# Mutating a minibinder against the conjugal transfer protein TraD

The surface of TraD that this minibinder covers consists of a long helix bearing basic and nonpolar side chains, a short helix after it, an adjoining loop, and the edge of a further helix. TraD is a bacterial protein, and the sequence here may be just one domain of it.

Target sequence: MMHKFELTSRTARKARTRSLIQIGSLAAKSGLLETFGIILGEDLQKSPQMKEPAAALFKGFLVLEKMARSEDVLSLWARHGLAELRKKVT

Starting binder, 72 residues with three helices: SISPALREILEDPEKRRSAKRAARNNQKALREYYREEMKDISSPEEKRDLRESVQNIMEASERQLRAARAFE

Structure prediction before any mutation:
């Protein structure tokens, strides 16, 4: 039987992985990966052909973060994002 | 329409071949992850949520494979 703290650590690790998968799912659903030329399955840090796409994506994240600091922007985006998530995509 | 970034990769036969291999490997790895995670989930709601998240990622790789075939 696993020790209590070990089970808690395993649960936390699963939850973290689950959140990362969910973030990836949002990126995939939005079309972001295709727009930036991100090929899932490639190593984004080591693959030569992913170097520029990954760098461009990171710059996009910096812009996104700057825009999202406004409380008004976040509230608007949450409302519209919920509506988009309810749509069927393809 | 294919983004300029994706088109640049898929126009080159060697880069296209690598991208297709990566997309197929991603789908295989993701199916294995999904099967293992489902073993530990009892809530129907949690099962549905994981399936939807995985499906979105799987479909992104499928779109990339489909786009690659347009260059062959």
């Amino acid at each position: 039987m696993m020790h209590k703290f070990e089970l808690t650590s395993r649960t936390a690790r699963k939850a973290r992985t689950r959140s990362l998968i969910q973030i990836g799912s949002l990126a995939a659903k939005s079309g972001l990966l295709e727009t930036f030329g991100i090929i899932l399955g490639e190593d984004l840090q080591k693959s030569p052909q992913m170097k520029e796409p990954a760098a461009a994506l990171f710059k996009g994240f910096l812009v996104l973060e700057k825009m999202a600091r406004s409380e008004d922007v976040l509230s608007l985006w949450a409302r519209h994002g919920l509506a988009e998530l309810r749509k069927k995509v393809t | 329409s294919i983004s300029p970034a994706l088109r640049e990769i898929l126009e080159d036969p060697e880069k296209r071949r690598s991208a297709k291999r990566a997309a197929r490997n991603n789908q295989k790895a993701l199916r294995e992850y999904y099967r293992e995670e489902m073993k530990d989930i009892s809530s129907p709601e949690e099962k549905r949520d994981l399936r939807e998240s995985v499906q979105n990622i799987m479909e992104a790789s499928e779109r990339q494979l489909r786009a690659a075939r347009a260059f062959e």

All structures and outcomes here are computed rather than measured. Each trial makes one mutation in the running best, initially the starting binder, and is compared with it.

## Trial 1: N26L

Problem. Binder N26, in helix 2, packs against L40 in the target's loop. Is N26L bad news for predicted binding?

Solution. No, good news: predicted binding rises, and N26L joins the running best. Leucine still meets L40, probably offering it a better nonpolar partner than an amide does. Binder I9 now reaches target I39, while binder Q64 trades its I39 contact for a hydrogen bond to the L40 backbone.

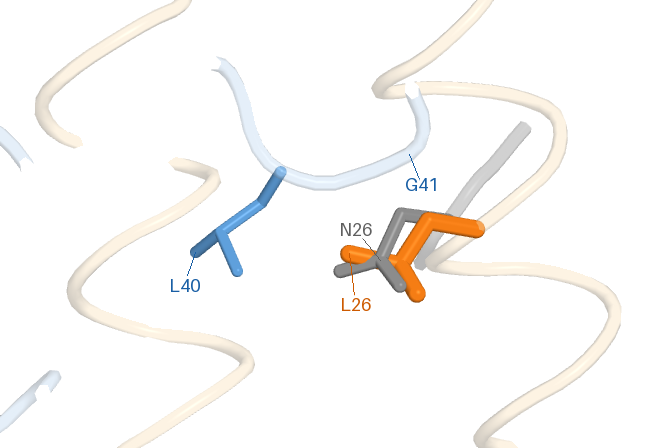
N26L beside target L40 and G41, with the old side chain gray, the new one orange and target residues blue. Here and below, any dashes link polar atoms that lie close in one sampled model; the description keeps to bonds found in a majority of the models.

## Trial 2: E52M

Problem. Binder E52, in helix 3, only grazes target S25. Characterise the predicted binding outcome of E52M.

Solution. Essentially unchanged binding, so E52 stays. Methionine also just brushes S25, apparently too peripheral for its nonpolar surface to count.

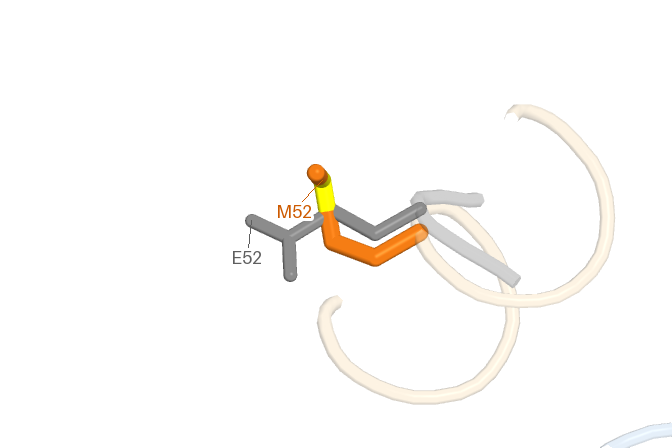
E52M, with no target residue near enough to be drawn.

## Trial 3: K15E

Problem. Binder K15, in helix 2, lies against target Q49. Is the K15E variant predicted to bind less or more avidly than the running best?

Solution. About equally avidly, and K15 is retained. Glutamate also rests on Q49, though binder I9 loses target I39. A neutral glutamine plausibly accepts either charge beside it.

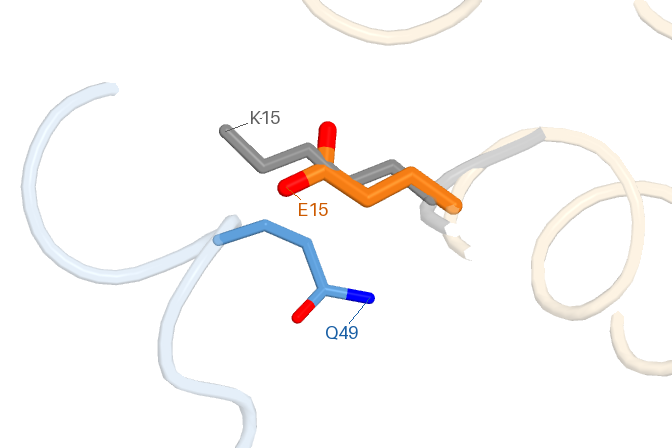
K15E beside target Q49.

## Trial 4: D40E

Problem. Binder D40, in helix 2, forms a salt bridge with target K14. Does D40E spell trouble for predicted binding?

Solution. No, the news is neutral, and D40 stays. The longer glutamate pairs with target R10 as well as K14. Exposed salt bridges compete with water, which may explain why the extra reach earns nothing.

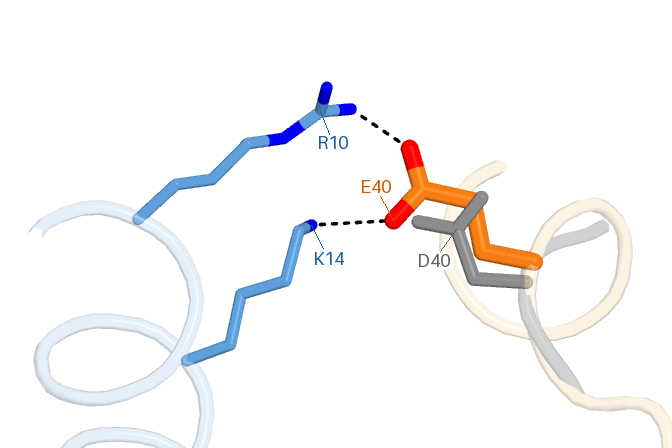
D40E with target R10 and K14.

## Trial 5: N56E

Problem. Binder N56, in helix 3, hydrogen-bonds to target S25 and packs against S25 and K29. Describe the predicted effect of N56E on binding.

Solution. Binding holds roughly level, and the mutation is set aside. Glutamate keeps the packing but loses the hydrogen bond, and binder S53, A60 and R63 lose contacts with target S25 or A28. This polar network seems to contribute little on balance.

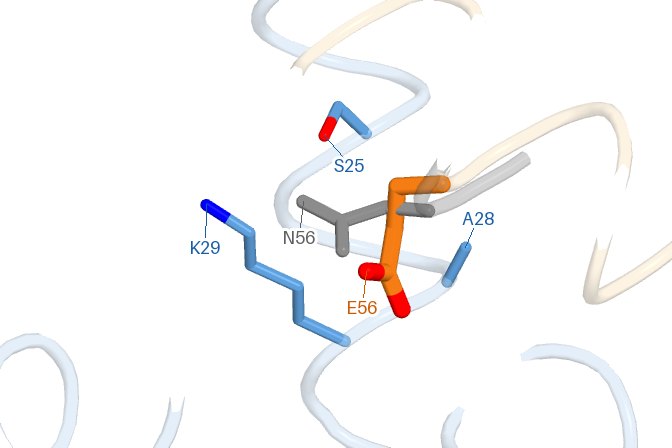
N56E near target S25, A28 and K29.

## Trial 6: A22V

Problem. Binder A22, in helix 2, sits against target G41 and E42. Should we expect the A22V variant to bind less or more avidly than the running best?

Solution. Less avidly, so A22 stays. Valine touches the same residues, but binder S18 loses its hydrogen bond to target E42 and binder I9 leaves target G37. The branched side chain probably crowds the loop.

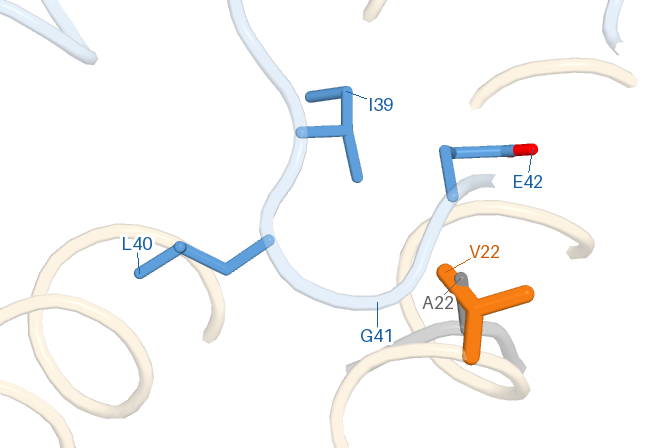
A22V against target I39, L40, G41 and E42.

## Trial 7: R63H

Problem. Binder R63, in helix 3, forms a salt bridge with target E34 and a hydrogen bond to the A28 backbone. Is R63H bad news for modelled binding?

Solution. No, it makes little difference, and R63 remains. Histidine gives up A28 but hydrogen-bonds to E34, with which binder S3 also gains contact. A polar partner for E34 appears sufficient, even without a full charge.

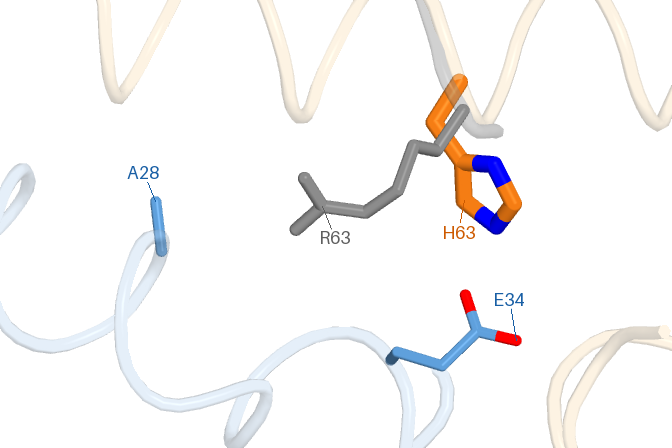
R63H with target A28 and E34.

## Trial 8: A19M

Problem. Binder A19, in helix 2, packs against target I39. Characterise the computed binding outcome of A19M.

Solution. Impaired binding, so A19 is kept. Methionine still touches I39, but binder L6 and I9 lose target E34 and G37, respectively. The extra bulk may displace neighbouring helix 1 from the target.

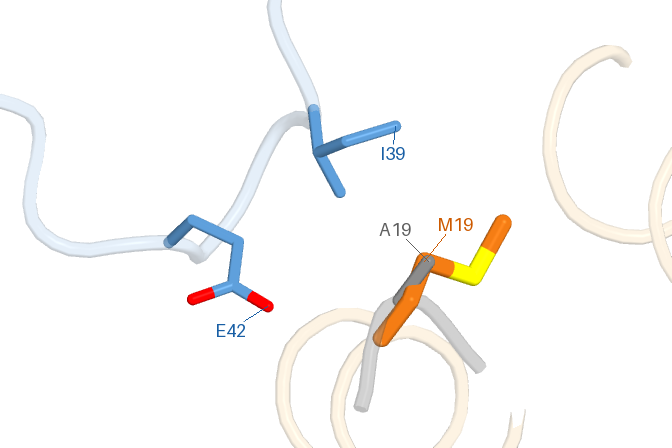
A19M near target I39 and E42.

## Trial 9: Q64V

Problem. Binder Q64, in helix 3, packs against target L40 and hydrogen-bonds to the backbone of I38 and L40. Is the Q64V variant predicted to bind less or more avidly than the running best?

Solution. About as avidly, and Q64 stays. Valine cannot make those hydrogen bonds, and binder R63 loses its own to target A28. Valine instead packs against target I39, a nonpolar contact that may offset the losses.

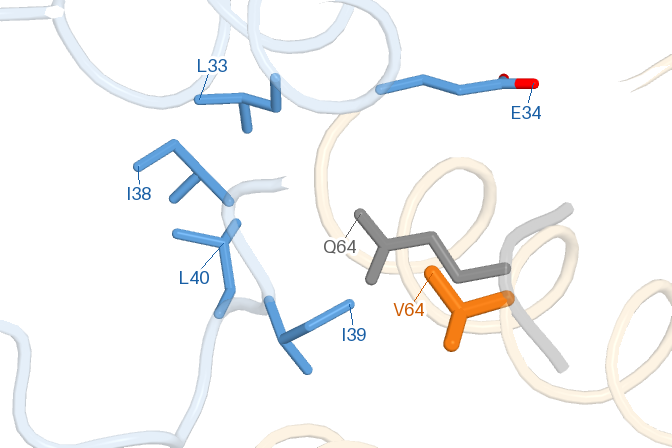
Q64V among target L33, E34, I38, I39 and L40.

## Trial 10: L26Q

Problem. Binder L26, in helix 2, rests on target L40. Does L26Q bode ill for predicted binding?

Solution. Yes, predicted binding suffers, and L26 stays. Glutamine touches both L40 and G41, while binder I9 loses target I39. Both amides tried here, asparagine and glutamine, trail leucine, suggesting that nonpolar character matters more than simply reaching the loop.

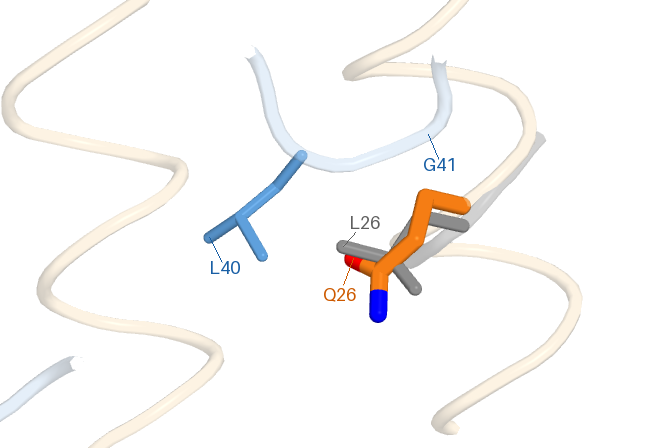
L26Q beside target L40 and G41.

## Trial 11: A22G

Problem. The methyl group of binder A22 lies against target G41 and E42. Describe the predicted binding outcome of A22G.

Solution. Little change, so alanine remains. Glycine only skims target L40 and G41, but the backbone of binder A19 gains a hydrogen bond to target E42, and binder L6 and Q64 pick up target I39 and E34, respectively. Leaving room seems to matter more here than the methyl contact.

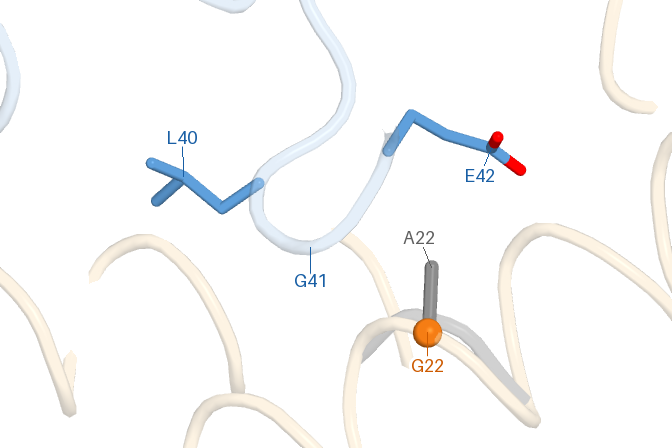
A22G beside target L40, G41 and E42.

## Trial 12: L6K

Problem. Binder L6, in helix 1, packs against target E34. Is the L6K variant expected to bind less or more avidly than the running best?

Solution. Far less avidly, so L6 is retained. Lysine forms no salt bridge with E34 and lies instead against target G37 and I39. Binder I9 loses G37, binder A19 loses I39, and binder Q64 swaps its hydrogen bond to I38 for packing on I39. A charge in these largely nonpolar surroundings probably unsettles the fit around the loop.

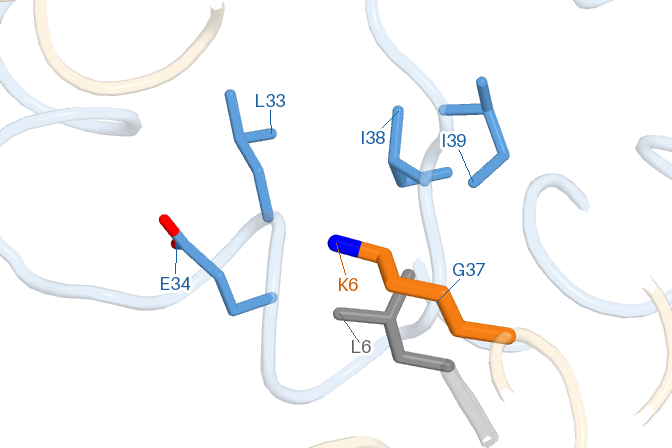
L6K among target L33, E34, G37, I38 and I39.

## Trial 13: E46K

Problem. Binder E46, in helix 3, holds target R18 through a salt bridge and a backbone hydrogen bond. Is E46K bad news for predicted binding?

Solution. No, it is neutral news, and E46 stays. Lysine makes no lasting contact with the target. The original pairing seems dispensable, perhaps because both side chains can turn toward water.

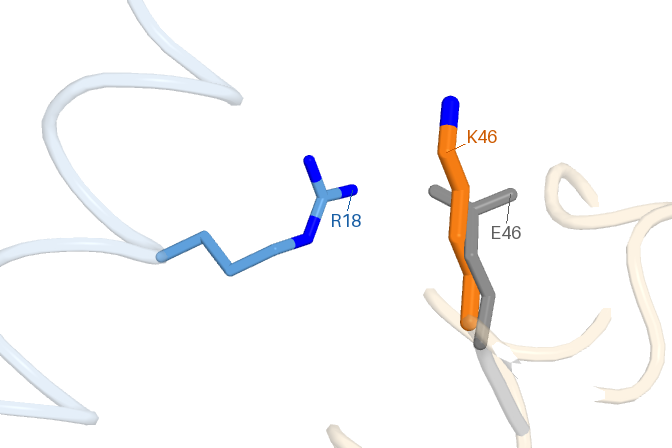
E46K near target R18.

## Trial 14: A19L

Problem. Binder A19 presents its small side chain to target I39. Characterise the modelled binding outcome of A19L.

Solution. Weakened binding, and alanine stays. Leucine still packs against I39, and the contacts alone do not explain the decline. Since methionine also fares worse, limited space is a reasonable inference.

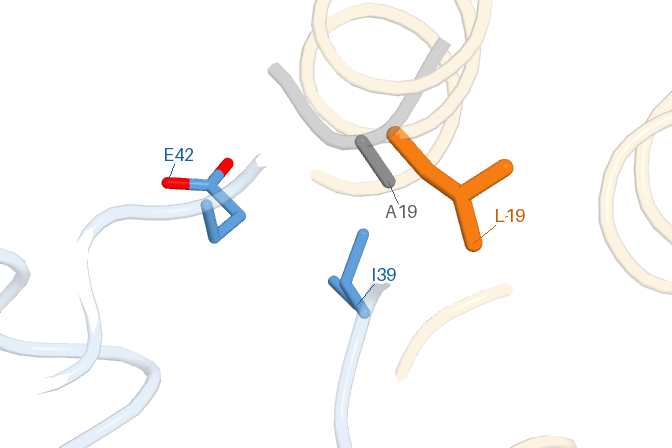
A19L near target I39 and E42.

## Trial 15: S3T

Problem. Binder S3, in the loop before helix 1, hydrogen-bonds to the backbone of target E34 and touches T35. Is the S3T variant predicted to bind less or more avidly than the running best?

Solution. About equally avidly, so S3 remains. Threonine preserves both interactions and adds packing against E34. Its hydroxyl presumably does the same job, with the extra methyl adding little.

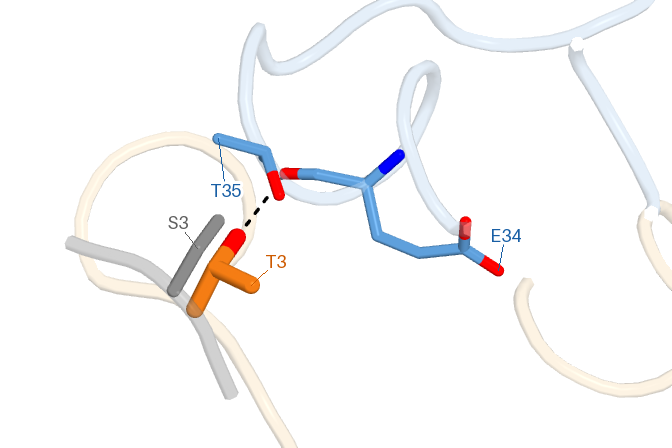
S3T beside target E34 and T35.

## Trial 16: A22L

Problem. Binder A22 faces the target loop at G41 and E42. Is A22L unwelcome news for computed binding?

Solution. Yes, computed binding suffers badly, and A22 is kept. Leucine meets the same residues, but binder S18 again loses its hydrogen bond to target E42. The series suggests a size limit: glycine and alanine fit, valine costs something, and leucine costs much more.

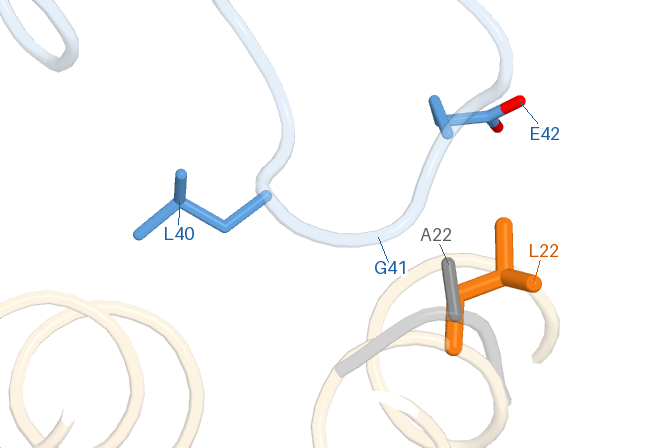
A22L against target L40, G41 and E42.

## Trial 17: Y33S

Problem. Binder Y33, in helix 2, covers T17 and I21 on the target's long helix. Describe the predicted effect of Y33S on binding.

Solution. Reduced binding, so Y33 stays. Serine makes no persistent target contact. Binder L30, E37 and D40 gain packing against target I21, T17 and K14, respectively, but apparently cannot replace the broad aromatic ring.

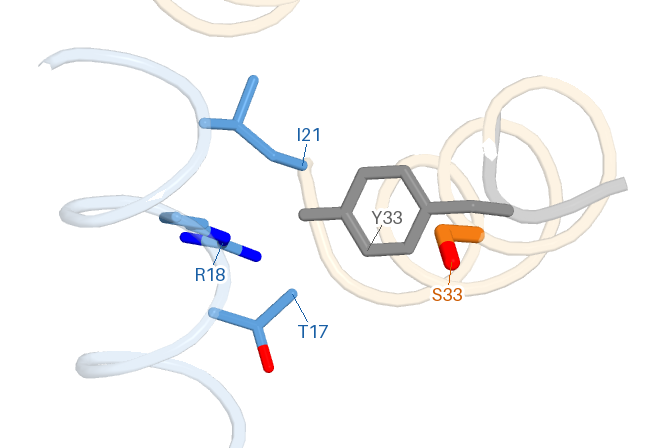
Y33S near target T17, R18 and I21.

## Trial 18: I9V

Problem. Binder I9, in helix 1, packs against target G37 and I39. Should we expect the I9V variant to bind less or more avidly than the running best?

Solution. Much the same, and I9 remains. Valine keeps I39 and exchanges G37 for target M50. Binder A5, I41 and Q64 gain contact with target F36, R18 and I39, respectively, so modest repacking may absorb the lost carbon.

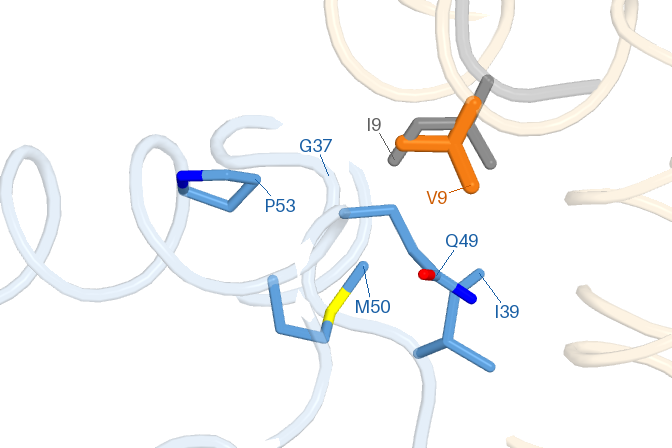
I9V among target G37, I39, Q49, M50 and P53.

## Trial 19: A23L

Problem. Binder A23, in helix 2, makes only glancing contact with target L40. Is A23L bad news for predicted binding?

Solution. No, predicted binding rises, and A23L joins the running best. Leucine packs against both I39 and L40, while binder I57 gains target L40 and binder Q64 gains target E34. Unlike binder positions 19 and 22, this one seems to have spare room that a larger nonpolar side chain can fill.

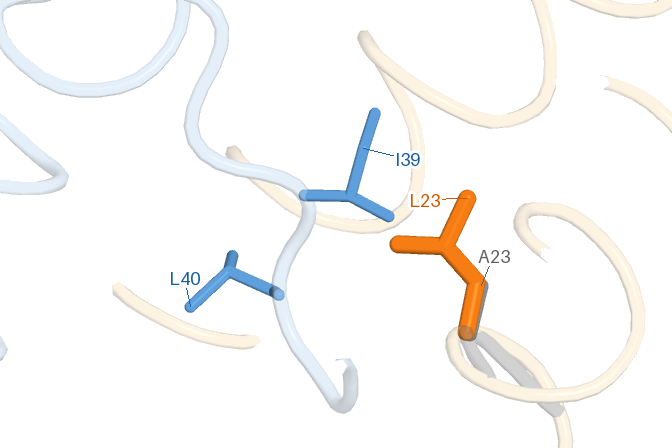
A23L against target I39 and L40.

## The resulting design

The overall best carries N26L and A23L. It is predicted to bind far better than the starting binder, and its interface is modelled with confidence.

Final sequence: SISPALREILEDPEKRRSAKRALRNLQKALREYYREEMKDISSPEEKRDLRESVQNIMEASERQLRAARAFE

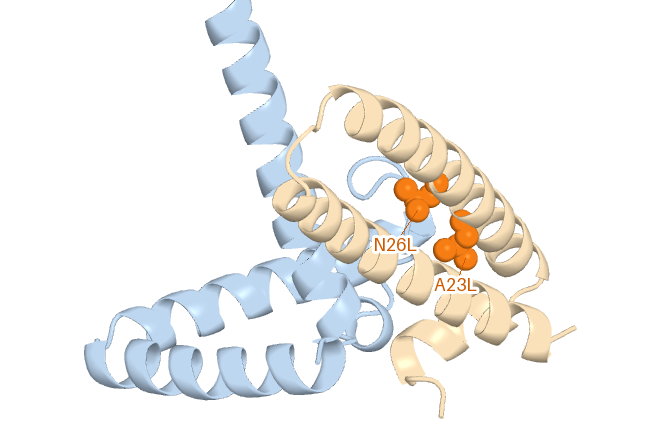
The whole final complex, with the target pale blue, the binder pale orange and the side chains that differ from the start as orange spheres.

## What this target wants from a binder

The predictions favor nonpolar packing around I39 and L40 in the target's loop. Leucines at binder positions 23 and 26 supply it, and I57 also reaches L40. At position 26, leucine outperforms both amides tried. Nearby, the predictions favor keeping leucine at binder position 6, where lysine is very costly, while position 9 accepts isoleucine or valine.

Bulk helps only where there appears to be room. The predictions favor alanine at binder position 19, against target I39, and alanine or glycine at position 22, beside target G41 and E42. Every larger side chain tried at these positions lowers predicted binding. On the target's long helix, T17 and I21 are better served by the tyrosine ring at binder position 33 than by a small polar residue.

The polar contacts are more forgiving. Individual mutations at binder positions 3, 15, 40, 46, 52, 56, 63 and 64 leave predicted binding about level, even when they add or remove a salt bridge. Above all, the predictions favor covering the loop's nonpolar side chains without crowding it or placing a charge against them.